A nanobody against an actinomycete phospholipase D-like protein

A glutamate on a strand, followed directly by two lysines, marked this site on a phospholipase D-like domain-containing protein from Actinomycetes. Beside the strand lay a proline-bearing loop and a helix with acidic residues of its own.

Target sequence: MRRITTHGDGPTLLASDVVQSLFVSEILSPSEDVWLLSPWISDIPVIDNRAGAFTGMFPGMTVRTILLTDALIELAKRGSHVHVVVRPDPRNTKVADKLEAAVEAIEGIDVLEKKNLHEKALLTSRFHLHGSMNFTHYGREVNEEALVLETGTDNISRANLDYHERFGTR

Starting nanobody (VHH): EVQLVESGGGLVQPGGSLTLSCAASGSTSNINTMAWYRQAPGKKRELVAGIYTEGSTYYADSVKGRFTISRDNAKNSVYLQMNSLRAEDTAVYYCAVRLEDEPNFTHWGQGTLVTVSS

Co-folded model of the target and the binder:
Amino acid sequence: MRRITTHGDGPTLLASDVVQSLFVSEILSPSEDVWLLSPWISDIPVIDNRAGAFTGMFPGMTVRTILLTDALIELAKRGSHVHVVVRPDPRNTKVADKLEAAVEAIEGIDVLEKKNLHEKALLTSRFHLHGSMNFTHYGREVNEEALVLETGTDNISRANLDYHERFGTR
Amino acid sequence: EVQLVESGGGLVQPGGSLTLSCAASGSTSNINTMAWYRQAPGKKRELVAGIYTEGSTYYADSVKGRFTISRDNAKNSVYLQMNSLRAEDTAVYYCAVRLEDEPNFTHWGQGTLVTVSS
Repeated sequence: MRRITTHGDGPTLLASDVVQSLFVSEILSPSEDVWLLSPWISDIPVIDNRAGAFTGMFPGMTVRTILLTDALIELAKRGSHVHVVVRPDPRNTKVADKLEAAVEAIEGIDVLEKKNLHEKALLTSRFHLHGSMNFTHYGREVNEEALVLETGTDNISRANLDYHERFGTR
Repeated sequence: EVQLVESGGGLVQPGGSLTLSCAASGSTSNINTMAWYRQAPGKKRELVAGIYTEGSTYYADSVKGRFTISRDNAKNSVYLQMNSLRAEDTAVYYCAVRLEDEPNFTHWGQGTLVTVSS
């Protein structure tokens, strides 16, 4: 188990490097299921492609920055079943609409809305990256979050069973 | 099962107005979001506007300030008031719903044609 601390509303330099490594790893070896839970979601940069090192991984893309939705769509193209769980909130519509549009062309992306979602997590067969809401309970004004990276197979299996039970579409 | 029936489409002059209506029937208790999409010939379907059960709304940038979405939860109906219509608004307009327990927008109406032409 590794703890990763962010400052402010976005990932720190350390957290962004971890997130990039996790997405690159998944694209190279796609998991059967990929779960992304977030009460609010935006199309954040997840892979820095300014040097062009990742262009071959994203056919037809010549962008300097790979965004969250582009990475999720690529995982689905490579055979992952991508589950995105958000609150029904207008700030999520830009991401949800982009993913919904991709669903017309590819299978393997589900966008689910749950009113009482407070979790922020990325779960694959190899890792569980998650944050704690209690870290920011007073401190939405402070905007600090702790990220936990779990790589233990028992912990990952339990989280996968939990998400399928709570959010599975059957 | 949820069924969606759109109405109110037609021919209108540029600068004109139309109101689209969509009534949902069947198993409607879990409707979370009602939305309007449109599809012009040769183009992909695109979001126009959506409204959540609690009344929050969202709009595509191309229609903000001209279109207004509203809903009547008692009637399970959603309305799209379209003002200041332009030729680029010509499309088949679809009503769609998202249920709390289902992924994506999987329940769609038959569509109603809106033609904006002088």

Every verdict on binding came from scoring predicted interfaces, so both structures and outcomes were computed rather than measured. Residues were numbered sequentially along each chain, without an antibody scheme.

That glutamate, target Glu113, initially formed a hydrogen bond with binder Thr33 and a salt bridge with binder Arg98. Further along CDR3, Pro103 rested on target Asp110, Leu112 and Thr169, while Asn104 bonded to the strand's backbone. In CDR2, Tyr52, Ser56 and Tyr58 covered target Pro88, Asp89, Pro90 and Thr93, and framework Leu47 lay against target Asp97.

The first mutant, p.Tyr52Leu in CDR2, was inferior to the start by the score. The tyrosine had lain across target Pro88, Asp89 and Pro90 and hydrogen-bonded to the Asp89 backbone. With leucine, the nanobody could not be placed reliably. Aromatic rings stack well on prolines, so losing the ring, its hydroxyl or both probably mattered.

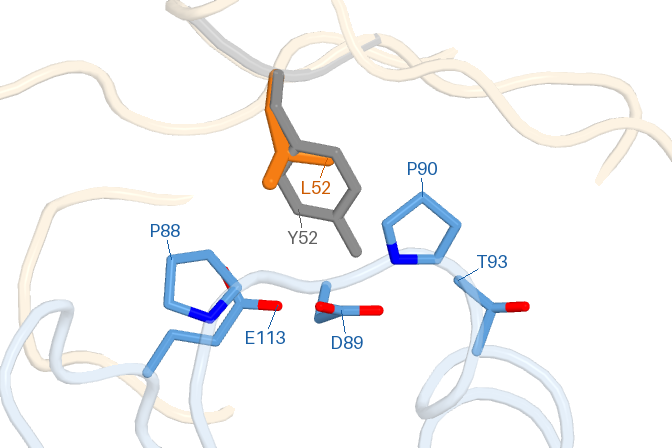
The p.Tyr52Leu mutant laid onto the earlier pose, with the old side chain gray, the new one orange, and target Pro88, Asp89, Pro90, Thr93 and Glu113 blue. These views use one predicted model apiece and draw its polar contacts as dashes; the text follows the consensus of the predictions, so the two can differ.

In CDR1, p.Asn32Tyr made the nanobody less likely to bind, by the model. The asparagine had only grazed target Pro88, Glu113 and Lys115, and the mutant had no dependable pose. A rigid ring may have been too bulky for the space between those residues.

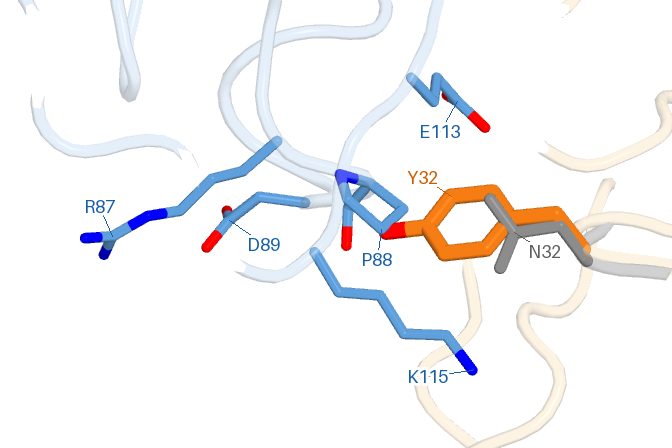
The p.Asn32Tyr mutant laid onto the earlier pose, near target Arg87, Pro88, Asp89, Glu113 and Lys115.

The CDR3 edit p.Arg98Glu was inferior by the score. Arginine had formed salt bridges with target Glu100 and Glu113 and a hydrogen bond to the Val111 backbone. No convincing complex emerged with glutamate, which presumably set a negative charge between two others.

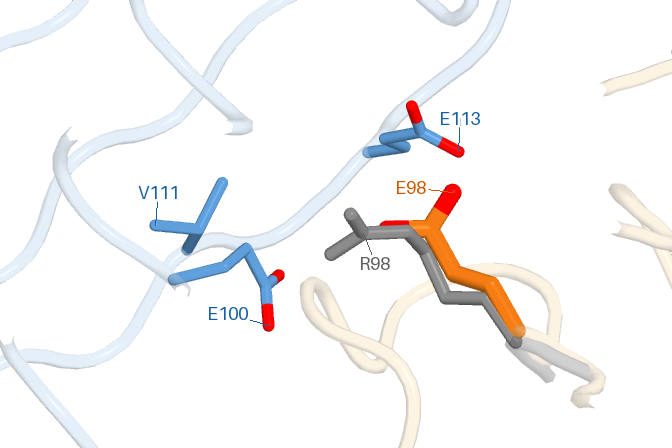
The p.Arg98Glu mutant overlaid on the earlier pose, with target Glu100, Val111 and Glu113.

At the same position, p.Arg98Phe was less likely to bind than the start, by the model. Its placement was also uncertain. Phenylalanine offered bulk without charge or side-chain hydrogen bonds, so the two substitutions together suggested that this acidic spot needed a positive partner.

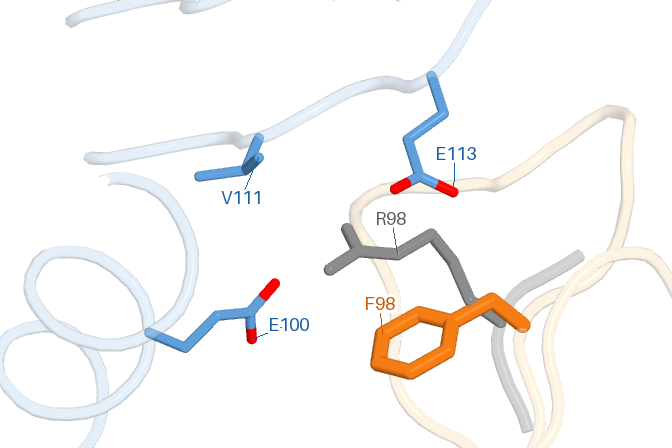
The p.Arg98Phe mutant overlaid on the earlier pose, with target Glu100, Val111 and Glu113.

The mutant p.Asn32Leu was superior by the score and became the best design so far. Leucine brushed target Glu113 and Lys115, as asparagine had, but no longer Pro88. Elsewhere, binder Tyr52 gained a hydrogen bond to target Glu113. Leucine may have suited the carbon stems of the charged side chains without tyrosine's bulk, though such light contacts explained little.

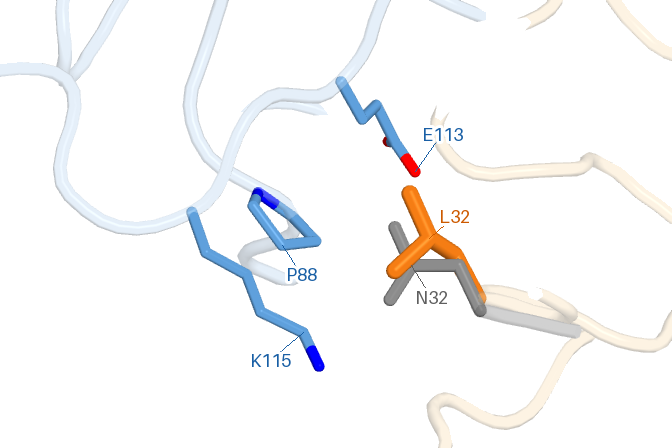
The p.Asn32Leu edit beside target Pro88, Glu113 and Lys115.

Adding p.Asp101Gly in CDR3 made binding more likely, by the model, and the edit was kept. A salt bridge to target Lys114 gave way to a faint contact with target Thr169. Binder Leu32 now settled against target Lys115, and binder Tyr52 moved its hydrogen bond from target Glu113 to Thr93. Glycine's flexibility may have let the loop sit more comfortably, outweighing the lost charge pair.

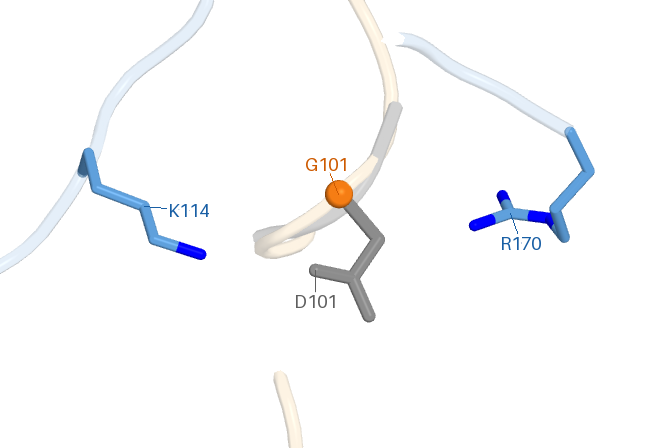
The p.Asp101Gly edit with target Lys114 and Arg170.

Next door, p.Glu102Phe was inferior by the score to the best design so far. Both side chains merely skimmed target Val111 and Leu112, so the ring added no real packing. Binder Tyr52 exchanged its hydrogen bond to target Thr93 for one to the Asp89 backbone. These small changes did not clearly explain the result.

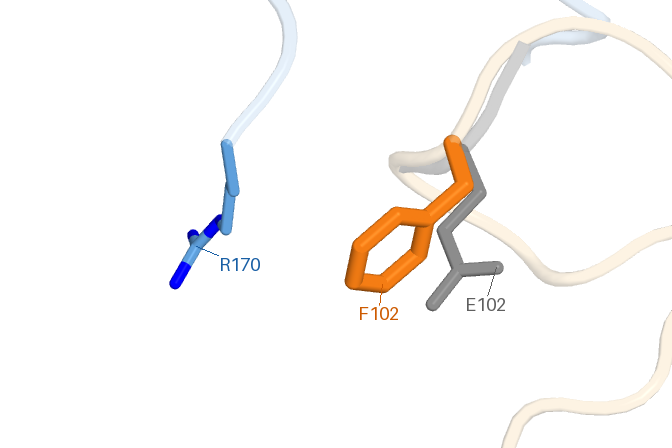
The p.Glu102Phe edit with target Arg170.

With p.Glu100Arg in CDR3, the nanobody was far less likely to bind, by the model. Binder Glu100 had sat at the fringe of target Glu113, Lys114 and Lys115, and the mutant found no reliable pose. Repulsion between arginine and the two lysines was a plausible cause, since charges act even without close contact.

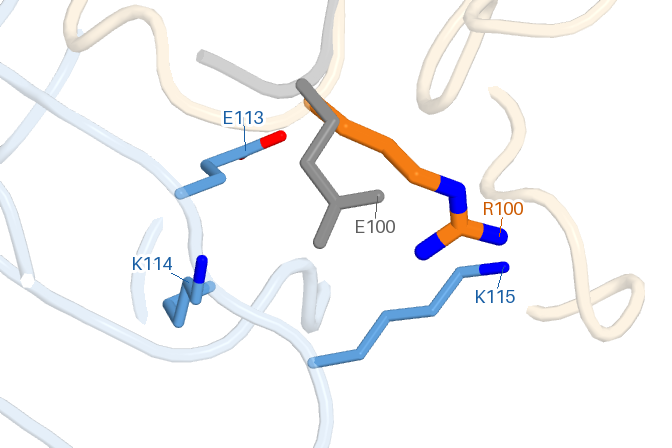
The binder's p.Glu100Arg edit laid onto the earlier pose, near target Glu113, Lys114 and Lys115.

The CDR3 edit p.Thr106Arg was superior by the score and was carried forward. Threonine had made no consistent contact, whereas arginine reached target Asp110 to form a salt bridge. The hydrogen bond from binder Tyr52 switched from target Thr93 back to Glu113. A long, positive side chain probably suited this acidic part of the strand.

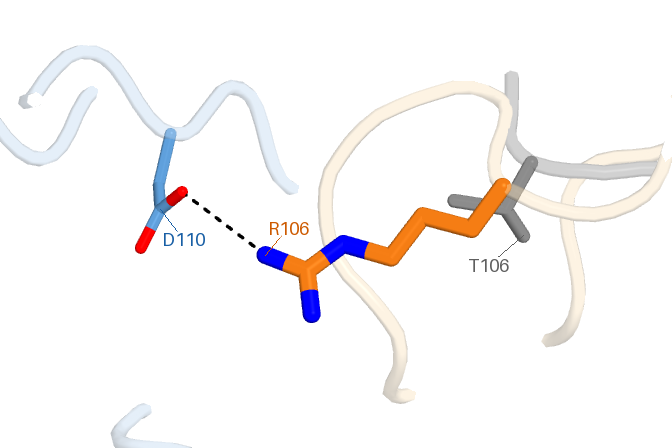
The p.Thr106Arg edit with target Asp110.

Together, p.Glu54Asp in CDR2 and p.Leu99Ile in CDR3 made binding more likely, by the model, and both were retained. Neither position touched the target consistently before or after. Binder Glu100 gained a hydrogen bond to the backbone of target Lys115, and binder Phe105 traded packing against target Glu100 for a hydrogen bond from its own backbone. Binder Tyr52 again bonded to target Thr93 in place of Glu113. The benefit seemed indirect, perhaps through loop shape, and could not be assigned to either edit.

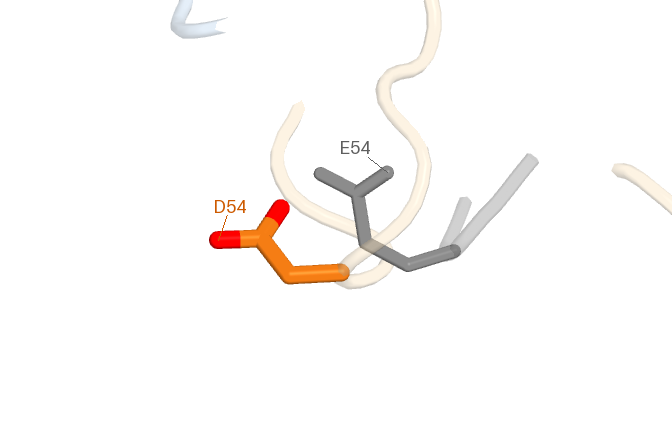
The p.Glu54Asp edit, with no target residue close enough to be drawn.

The pair p.Ser56Gly and p.Phe105Gly was far inferior by the score. In CDR2, position 56 lost its packing against target Pro90, while in CDR3, position 105 went from a backbone hydrogen bond with target Glu100 to a glancing contact. Binder Thr33, Leu47 and Tyr58 also lost their respective contacts with target Glu113, Asp97 and Thr93. In exchange, binder Leu32 met target Pro88, and binder Tyr37 and Arg106 engaged target Asp97. The glycines may have let the whole nanobody shift, but their effects could not be separated.

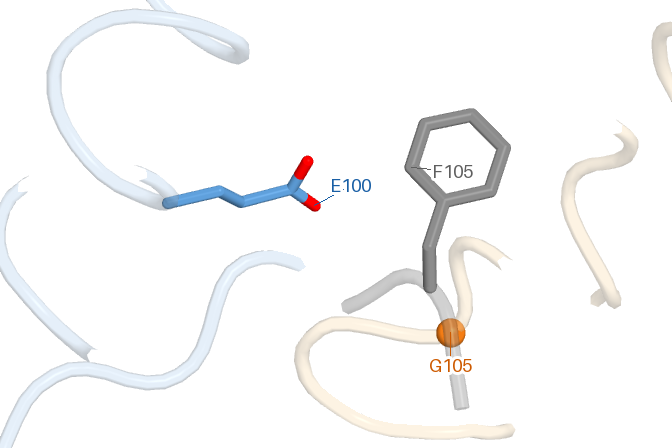
The p.Phe105Gly edit with target Glu100.

By the model, p.Tyr52Asn was less likely to bind than the best design so far. Asparagine touched target Pro88 and bonded to its backbone, but gave up tyrosine's packing against Asp89 and Pro90 and its hydrogen bond to Thr93. As with leucine, a smaller side chain apparently could not replace the ring's broad coverage.

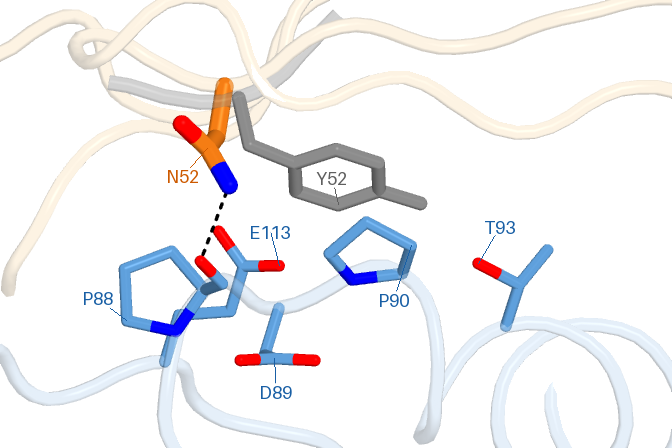
The p.Tyr52Asn edit beside target Pro88, Asp89, Pro90, Thr93 and Glu113.

Combining p.Thr53Arg in CDR2 with p.Asn104Ser in CDR3 gave a mutant far inferior by the score. It had no trustworthy pose. Binder Thr53 had only grazed target Pro88, while binder Asn104 had rested on target Glu100 and bonded to the Val111 backbone through both its main chain and its side chain. Serine may have been too short for that role, or arginine may have crowded the target's loop, and neither edit was tested alone.

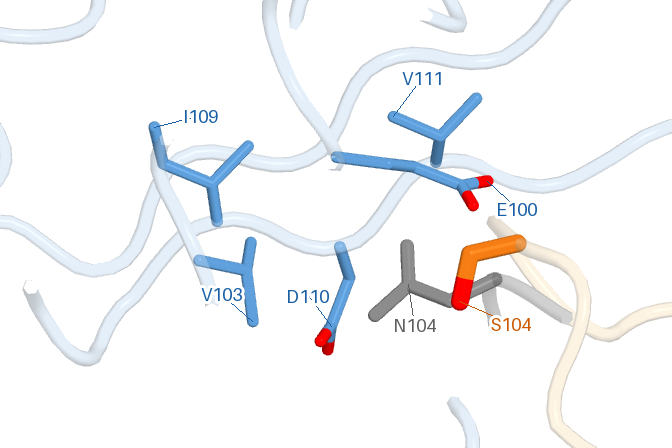
The p.Asn104Ser edit laid onto the earlier pose, with target Glu100, Val103, Ile109, Asp110 and Val111.

The binder edit p.Glu100Tyr left the design far less likely to bind, by the model. The hydrogen bond to the backbone of target Lys115 disappeared, and tyrosine only brushed Lys114. Binder Leu32 and Ser56 lost their packing against target Lys115 and Pro90, respectively. Binder Tyr52 moved its bond from target Thr93 to the Asp89 backbone, and binder Arg45 gained a salt bridge with target Glu104. Taken with the arginine mutant, this suggested that the lysine pair preferred an acidic neighbour here to a larger neutral or positive one.

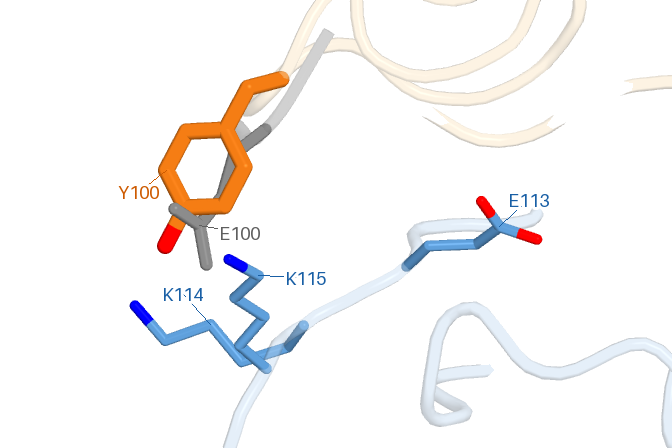
The binder's p.Glu100Tyr edit near target Glu113, Lys114 and Lys115.

By the score, p.Phe105Asp was far inferior to the best design so far. The phenylalanine's backbone had bonded to target Glu100, and the mutant could not be positioned with confidence. Aspartate may have been repelled by that glutamate. Since the pair containing glycine here also fared badly, the ring may also have helped to hold CDR3 in shape.

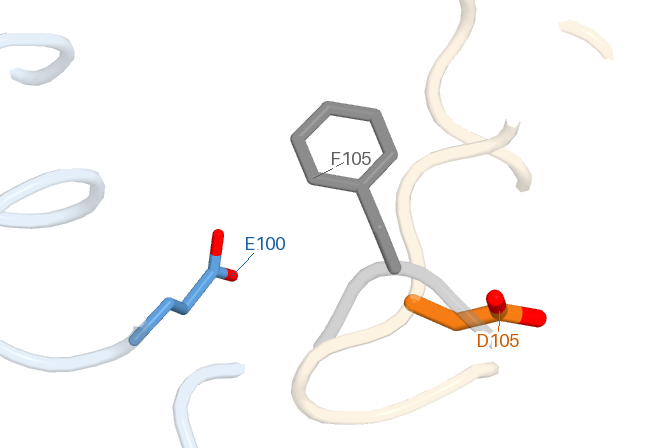
The p.Phe105Asp mutant overlaid on the earlier pose, with target Glu100.

The best design overall carried p.Asn32Leu, p.Glu54Asp, p.Leu99Ile, p.Asp101Gly and p.Thr106Arg. It was far superior to the start by the score, and its interface was predicted with confidence.

Final sequence: EVQLVESGGGLVQPGGSLTLSCAASGSTSNILTMAWYRQAPGKKRELVAGIYTDGSTYYADSVKGRFTISRDNAKNSVYLQMNSLRAEDTAVYYCAVRIEGEPNFRHWGQGTLVTVSS

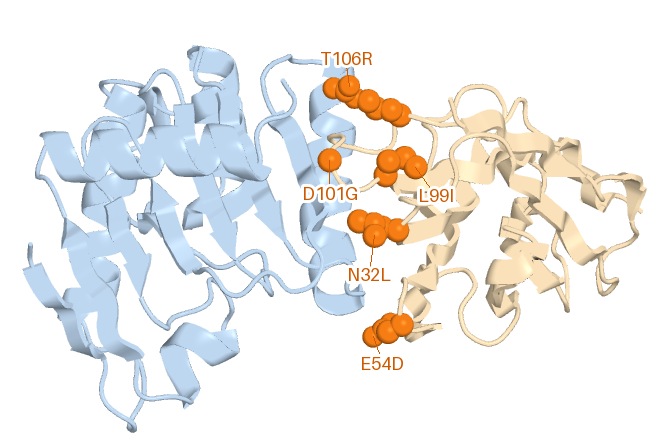
The whole final complex, with the target pale blue, the binder pale orange and the side chains that differ from the start as orange spheres.

The predictions favored a binder with Arg98 between target Glu100 and Glu113, Tyr52 across target Pro88 to Pro90, and its own Glu100 beside target Lys114 and Lys115. Binder Pro103, Asn104 and Phe105 lined the strand and helix, with further contacts from Thr33, Leu47, Ser56 and Tyr58, although among these only Phe105 was changed alone. Around that core, the model preferred a medium-sized aliphatic side chain at binder position 32, glycine at 101, and Asp54 and Ile99 as a pair. It also preferred arginine at 106, though that salt bridge was not among the final design's main contacts. The changes it disfavored in the binder were smaller residues at 52, loss of the positive charge at 98, arginine or tyrosine at 100, aromatic rings at 32 or 102, aspartate at 105, and the pairings of Gly56 with Gly105 and Arg53 with Ser104.